# Shaping a minibinder for nucleoid-associated protein DEG43_13155

The target is DEG43_13155, a nucleoid-associated protein from Actinomycetota.

Target sequence: MNLGSILGAAQDMQAKVVESQQRLAAATVQGQSGGGAVQIDVNGGFQFQRVKIDPSVIDANDPEMLEDLILAALHDCSAQVEAAQSRENPVGGLDLGGLGGLGGLFGG

Starting binder, 83 residues: DEARLIKEYDEAKALKRLFQEAREEAIRLLEETGGGSESSREMKKAIALLDSNIALLEYQIRLFEREIRRLRRERAARSSSSQ

Co-folded model of the target and the binder:
């Protein structure tokens, strides 16, 4: 209905986002390439934690192969992190019923 | 499932618009009140909070869009395979 109610909802959303970020920070996912030859651990907040490379793909005469594998594993990390993030919904915990008038006024 | 994601996506967009309009109202009130008061300082904090939430909603909206597109591609592929 008014700016005060909207600001309350914004504060509530901030609290929900902080909680979501804490869950994501504790959640580890893994990107891979080369059938597991390169494995990269990353959390739901894009904080990279570990890289493991199978020595069989390390060839000083062909560094491009390893570079390609690392890039592919990083792309897989991005996909895994985004999937984890898509399972969080900071709006879903808000009392949108209390904003029903505002939602109808602005979203309608 | 796709129906739930579409509902959540629509809710996020509606809330973003609500915060954008509230931000515009807060700016208008700030201009009417003048600077240097406690009320003016609190209004600036409100605008910053709304900006932060708008940015977070923009990010979440993009995540929902990508996931919805992925699910639609999967369904189209399964329907083609079932024929």

The site includes a helical, largely nonpolar stretch from target Ile6 to Val17, a more polar patch from Glu82 to Asn89, and the hydrophobic residues that follow, including Pro90, Val91 and Leu102. The binder meets it with two helices. All structures and binding effects here are computed, not measured.

Each candidate is made from the working design, the best so far, and compared with it. Replacements always name binder residues.

## 1. Leu18Phe

Does Leu18Phe weaken the binder's hold on the target?

Prediction: Yes, the hold is reduced. In helix 1, Leu18 rests against target Ile6 and Leu102. Phenylalanine keeps both and reaches Leu105, but binder Leu50 loses target Leu7, and binder Tyr59 stops packing against target Gln85. The ring may fit only at a cost elsewhere.

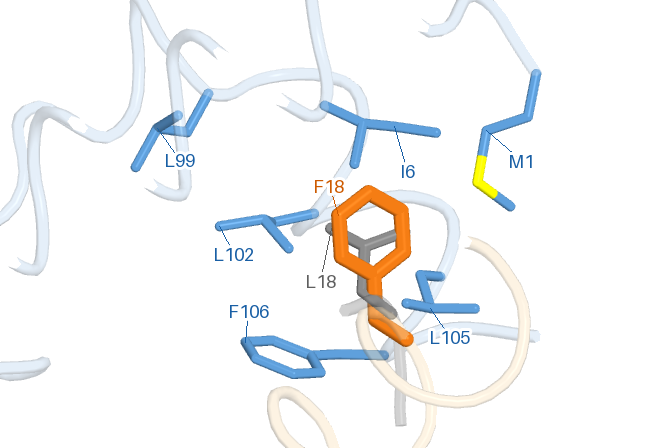
Leu18Phe near target Ile6, Leu102 and Leu105, with the old side chain gray, the new one orange and target residues blue. Throughout, dashed lines are the polar contacts of just the one model drawn; the text follows the consensus of the predictions, so the two can differ.

## 2. Glu8Tyr/Asn53His/Leu63His

What affinity change is expected for Glu8Tyr/Asn53His/Leu63His?

Prediction: A large decrease. Tyr8 touches target Asn89, as glutamate does. In helix 2, His53 loses asparagine's hydrogen bond to target Gln14, and binder Ser52 loses its own. His63 gains backbone hydrogen bonds to target Glu82 and Ser86, but binder Glu67 now lies near Glu82, a like charge. No single replacement can be blamed.

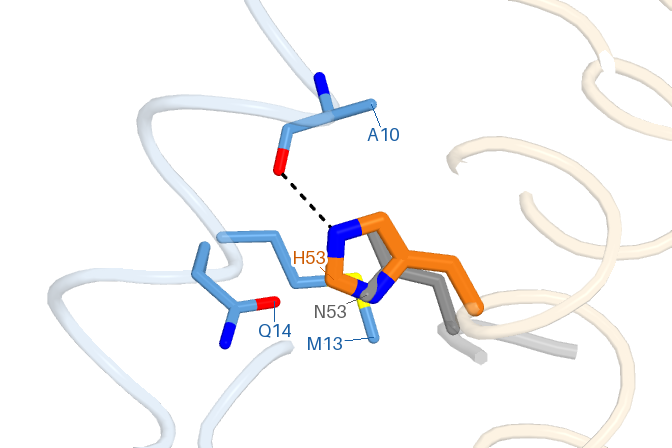
Asn53His beside target Ala10, Met13 and Gln14.

## 3. Arg66Ser

Is Arg66Ser positive, negative or neutral for affinity?

Prediction: Neutral, most likely. Arg66 in helix 2 forms a salt bridge with target Glu82, while serine makes no lasting contact. The bridge seems to add little, as is common when water competes for the charges. The working design keeps arginine.

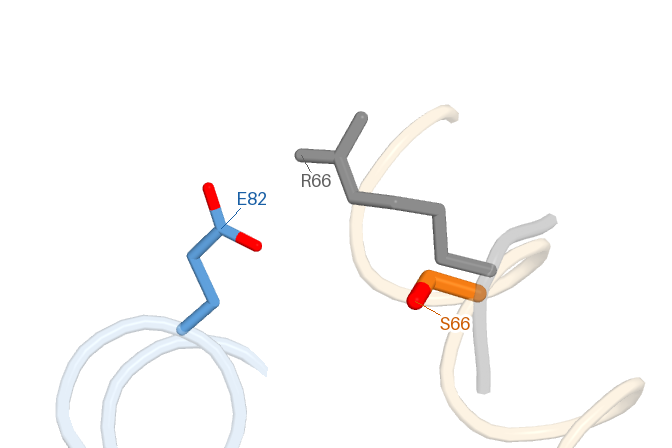
Arg66Ser beside target Glu82.

## 4. Phe19Tyr/Glu21Lys/Glu67Leu

Does Phe19Tyr/Glu21Lys/Glu67Leu improve affinity?

Prediction: No, it reduces affinity sharply, and no reliable bound arrangement emerges. In the working design, Phe19 in helix 1 lies against target Ile6 and Ala10, Glu21 has no stable partner, and Glu67 only grazes target Ser86. A hydroxyl could be costly in Phe19's nonpolar surroundings, but the cause is not isolated.

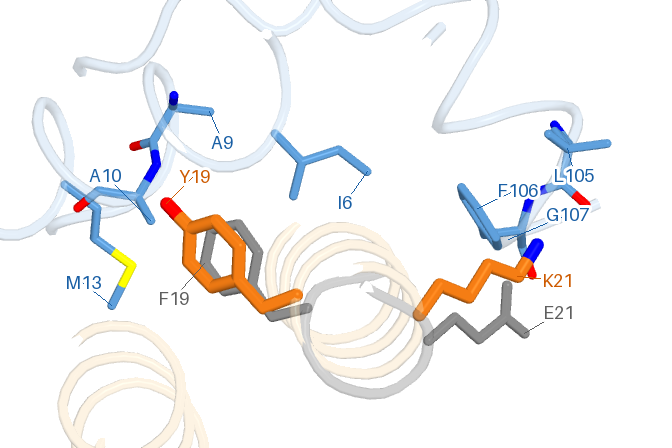
Phe19Tyr/Glu21Lys laid onto the working design's pose, with target Ile6, Ala10, Met13 and Phe106.

## 5. Phe19His

Would Phe19His be a gain or a loss for binding?

Prediction: A loss. Histidine gives up phenylalanine's packing against target Ile6 and Ala10, merely brushing Ala10, Met13 and Leu99. Binder Leu18 also loses target Ile6. A smaller, more polar ring probably covers this greasy surface poorly.

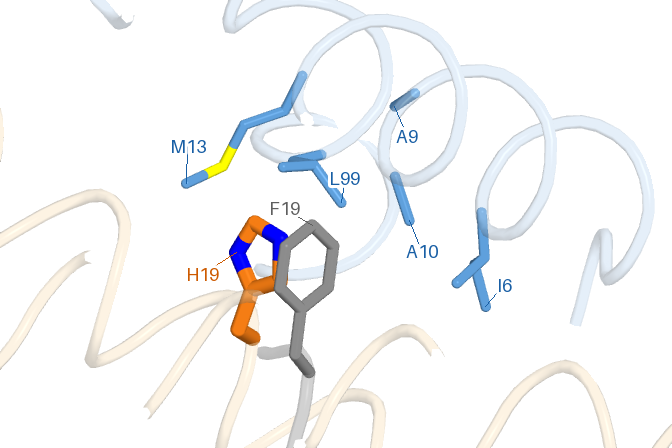
Phe19His among target Ile6, Ala10, Met13 and Leu99.

## 6. Leu18Lys/Ala22Val/Arg66Lys

Does Leu18Lys/Ala22Val/Arg66Lys loosen the binder's grip?

Prediction: Yes, greatly, and the complex cannot be placed with confidence. Leu18 and Ala22 both touch target Ile6 in the working design, so lysine may bring charge into a nonpolar patch while valine crowds it. Arg66Lys retains a positive charge at a position that tolerates serine, making it the least likely cause.

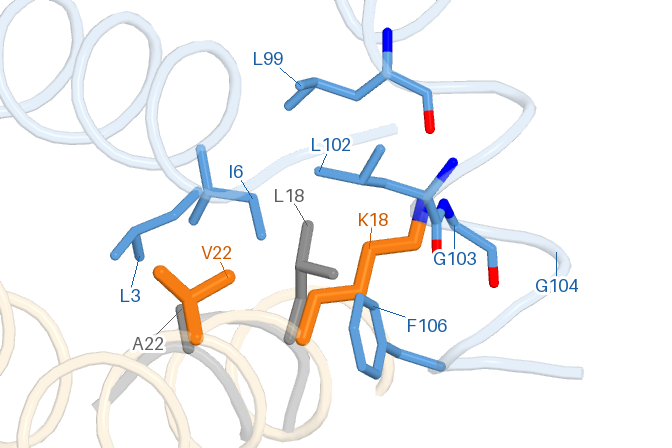
Leu18Lys/Ala22Val laid onto the working design's pose, near target Leu3, Ile6, Leu99 and Leu102.

## 7. Leu63His

How is affinity expected to change with Leu63His alone?

Prediction: It decreases. Leu63 sits against target Glu82 and Gln85, whereas histidine here only skims Ser86. Binder Tyr59 loses its hold on target Gln85, and binder Gln60 its hydrogen bond to the backbone of target Glu88. The polar ring appears to unsettle its neighbours.

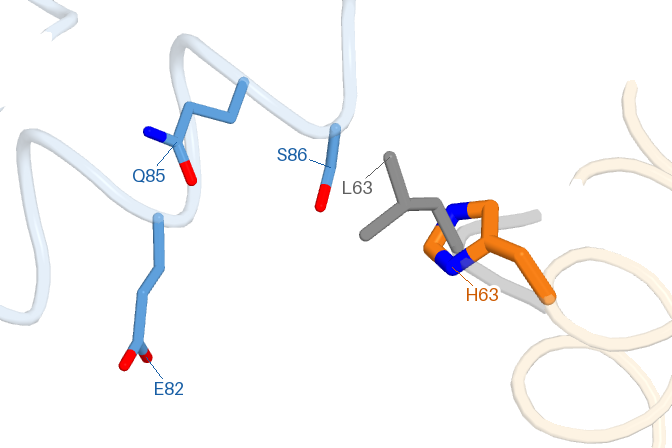
Leu63His beside target Glu82, Gln85 and Ser86.

## 8. Leu63Val

Does Leu63Val rate as positive, negative or neutral for affinity?

Prediction: Positive, most likely. Valine keeps target Gln85 and trades Glu82 for Ser86. Binder Leu5 and Phe64 also gain contact with target Ser86, and binder Glu67 with target Ala83. A shorter nonpolar side chain may let the helices settle closer. This candidate becomes the working design.

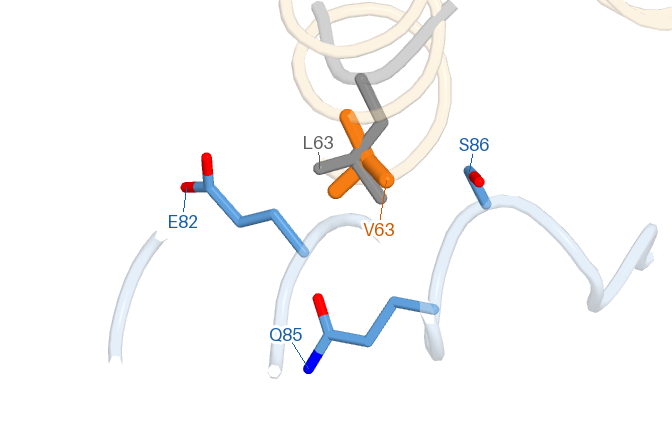
Leu63Val beside target Glu82, Gln85 and Ser86.

## 9. Leu5Tyr/Glu21Asp/Ala46Lys

Does Leu5Tyr/Glu21Asp/Ala46Lys raise affinity?

Prediction: No, affinity falls steeply. Tyr5 has less contact with target Ser86 than leucine, while Asp21 has more with target Met1 than glutamate. Lys46 still touches target Leu7, but puts a long, charged side chain where alanine meets a hydrophobic partner. Binder Tyr59 and Gln60 lose their hydrogen bonds to target Gln85. The individual effects cannot be separated.

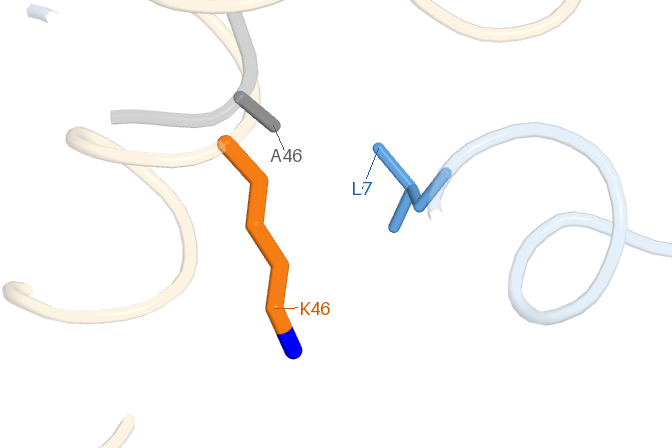
Ala46Lys beside target Leu7.

## 10. Arg70Asp

Would binding gain or lose from Arg70Asp?

Prediction: It loses heavily. Neither residue at this helix 2 position makes lasting contact with the target, yet binder Leu5, Glu8 and Tyr59 stop packing against target Ser86, Asn89 and Gln85, respectively. Reversing the charge could act indirectly, but local contacts do not explain the result.

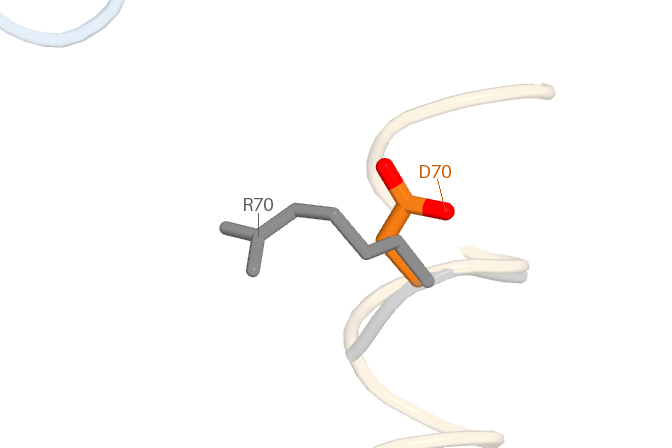
Arg70Asp, with the old binder laid onto the new pose and no target residue near enough to draw.

## 11. Leu18Met

Does Leu18Met reduce the binder's hold?

Prediction: Yes, the hold weakens. In the working design, Leu18 touches target Ile6, Leu99 and Leu102; methionine loses Leu102. Since phenylalanine also fares worse, leucine's compact, branched shape seems to matter as well as its hydrophobicity.

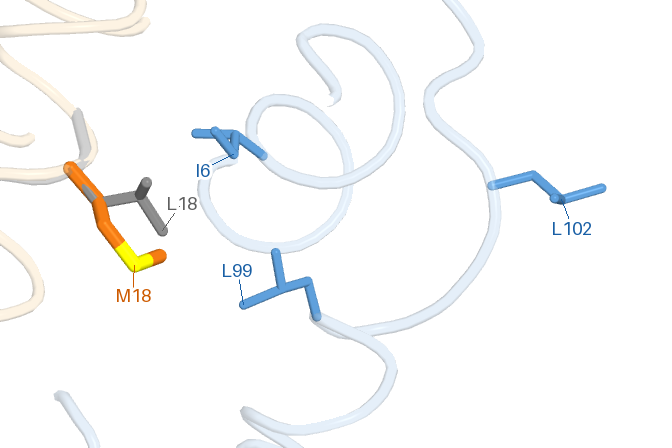
Leu18Met among target Ile6, Leu99 and Leu102.

## 12. Arg70Trp

What is the expected effect of Arg70Trp on affinity?

Prediction: A large decrease. Tryptophan, like arginine, finds no stable target partner. Binder Leu5 loses target Ser86, and binder Tyr59 its hydrogen bond to target Gln85. Two very different replacements give the same outcome, so arginine may help through its positive charge or by supporting the binder's fold. The contacts leave this open.

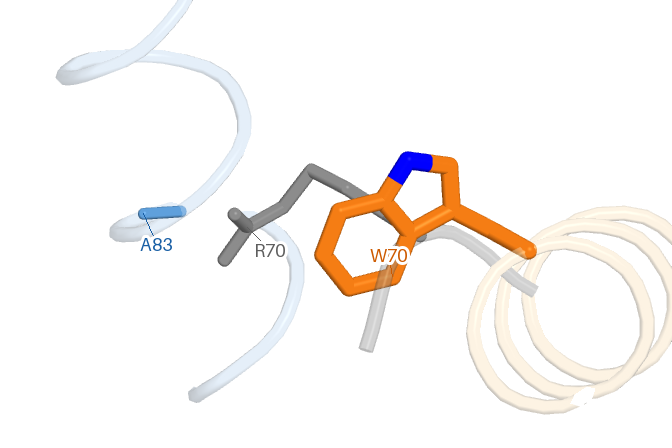
Arg70Trp near target Ala83.

## 13. Met43Phe/Ser52Asn/Asn53Ala

Is Met43Phe/Ser52Asn/Asn53Ala positive, negative or neutral for affinity?

Prediction: Negative, most likely. Along helix 2, Phe43 only grazes target Leu3, which methionine rests against, and Asn52 loses serine's hydrogen bond to target Gln14. Ala53 keeps packing against target Ala10 but gives up Met13, Gln14 and asparagine's hydrogen bonds. Thinner coverage of the target helix is a plausible shared cause.

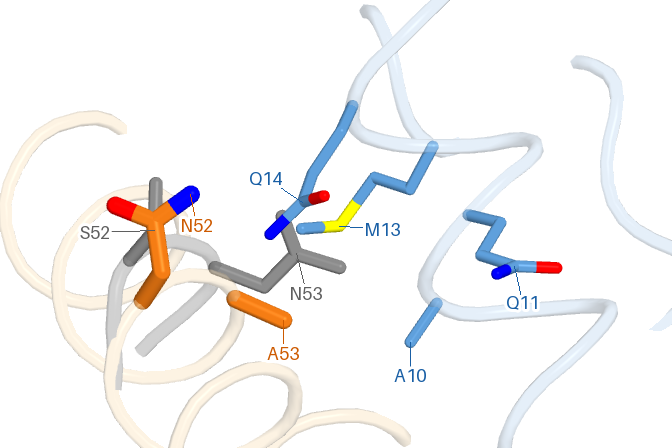
Ser52Asn/Asn53Ala facing target Ala10, Gln11, Met13 and Gln14.

## 14. Ala12Asn

Does Ala12Asn bring a gain in affinity?

Prediction: Yes, affinity improves. Ala12 in helix 1 hardly reaches target Val91. Asparagine packs against it and forms a hydrogen bond with target Asn89, as binder Glu11 now does too. A short amide seems well suited to a loop offering both polar and nonpolar partners. Asn12 joins Val63 in the working design.

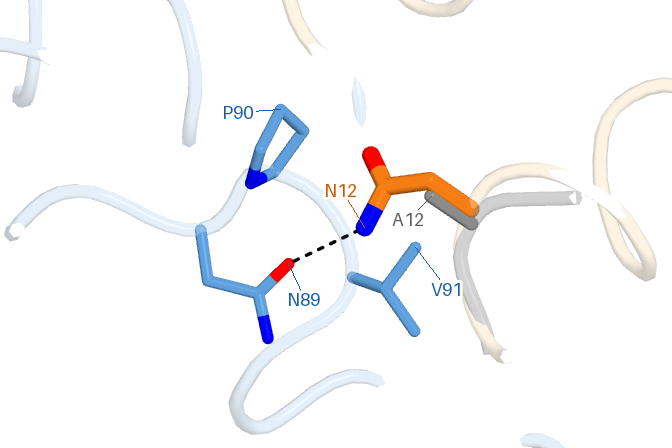
Ala12Asn beside target Asn89, Pro90 and Val91.

## 15. Glu8Trp/Asn53Leu/Leu56Tyr

Would Glu8Trp/Asn53Leu/Leu56Tyr be a gain or a loss for binding?

Prediction: A gain. Trp8 extends glutamate's contact with target Asn89 to Arg87 and Glu88. Leu53 covers target Ala10, Met13 and Gln14 without asparagine's hydrogen bonds, and binder Ser52 loses its bond to Gln14. Tyr56 keeps target Met13 and Val17 and adds Pro90. Broader packing probably outweighs the lost bonds, though no replacement earns the credit alone. All three enter the working design.

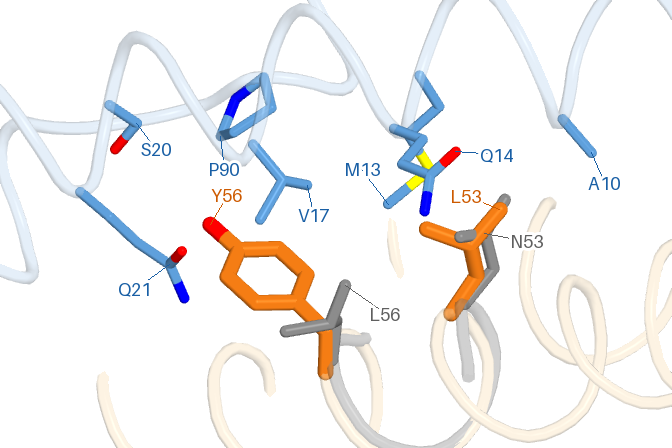
Asn53Leu/Leu56Tyr facing target Ala10, Met13, Gln14, Val17 and Pro90.

## 16. Met43Gln

Does Met43Gln weaken the hold on the target?

Prediction: No, the hold is about the same. Methionine touches target Leu3, while the more polar glutamine makes no lasting contact. That contact appears dispensable. The working design keeps Met43.

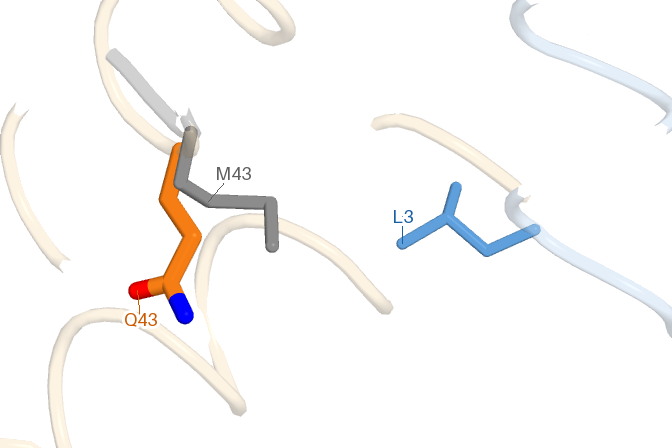
Met43Gln beside target Leu3.

## The final design

Candidate 15 is the best overall. It carries Glu8Trp/Ala12Asn/Asn53Leu/Leu56Tyr/Leu63Val and is predicted to bind far better than the start, with a confidently modelled interface.

Final sequence: DEARLIKWYDENKALKRLFQEAREEAIRLLEETGGGSESSREMKKAIALLDSLIAYLEYQIRVFEREIRRLRRERAARSSSSQ

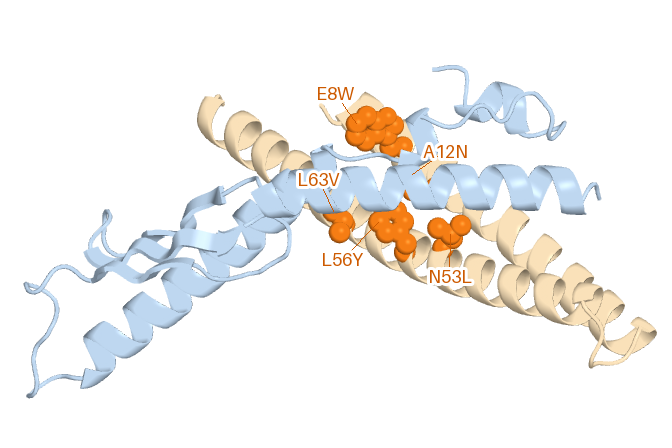
The final complex, with the target pale blue, the binder pale orange and side chains that differ from the start as orange spheres.

## What this target wants

The predictions favor nonpolar cover for the target helix around Ile6, Leu7, Ala10 and Met13. On the binder, that means leucine at 18 and phenylalanine at 19, with alanine retained at 22 and 46. Binder Leu53 and Tyr56 continue this surface toward target Val17 and Pro90, and are favored as a set with Trp8, which lies along target Arg87 to Asn89.

At the polar patch, the predictions favor a short amide at binder position 12 for target Asn89 and a small nonpolar side chain at 63 for target Gln85 and Ser86. Binder Tyr59 loses contact with target Gln85 in many weaker candidates, so that pairing looks worth preserving.

They disfavor histidine at binder positions 19 and 63, and phenylalanine or methionine at 18. Lysine at 18 or 46 is suspect, though seen only in combinations. Binder Arg66 and Met43 tolerate the single replacements tried, whereas Arg70 is best kept despite having no steady target contact.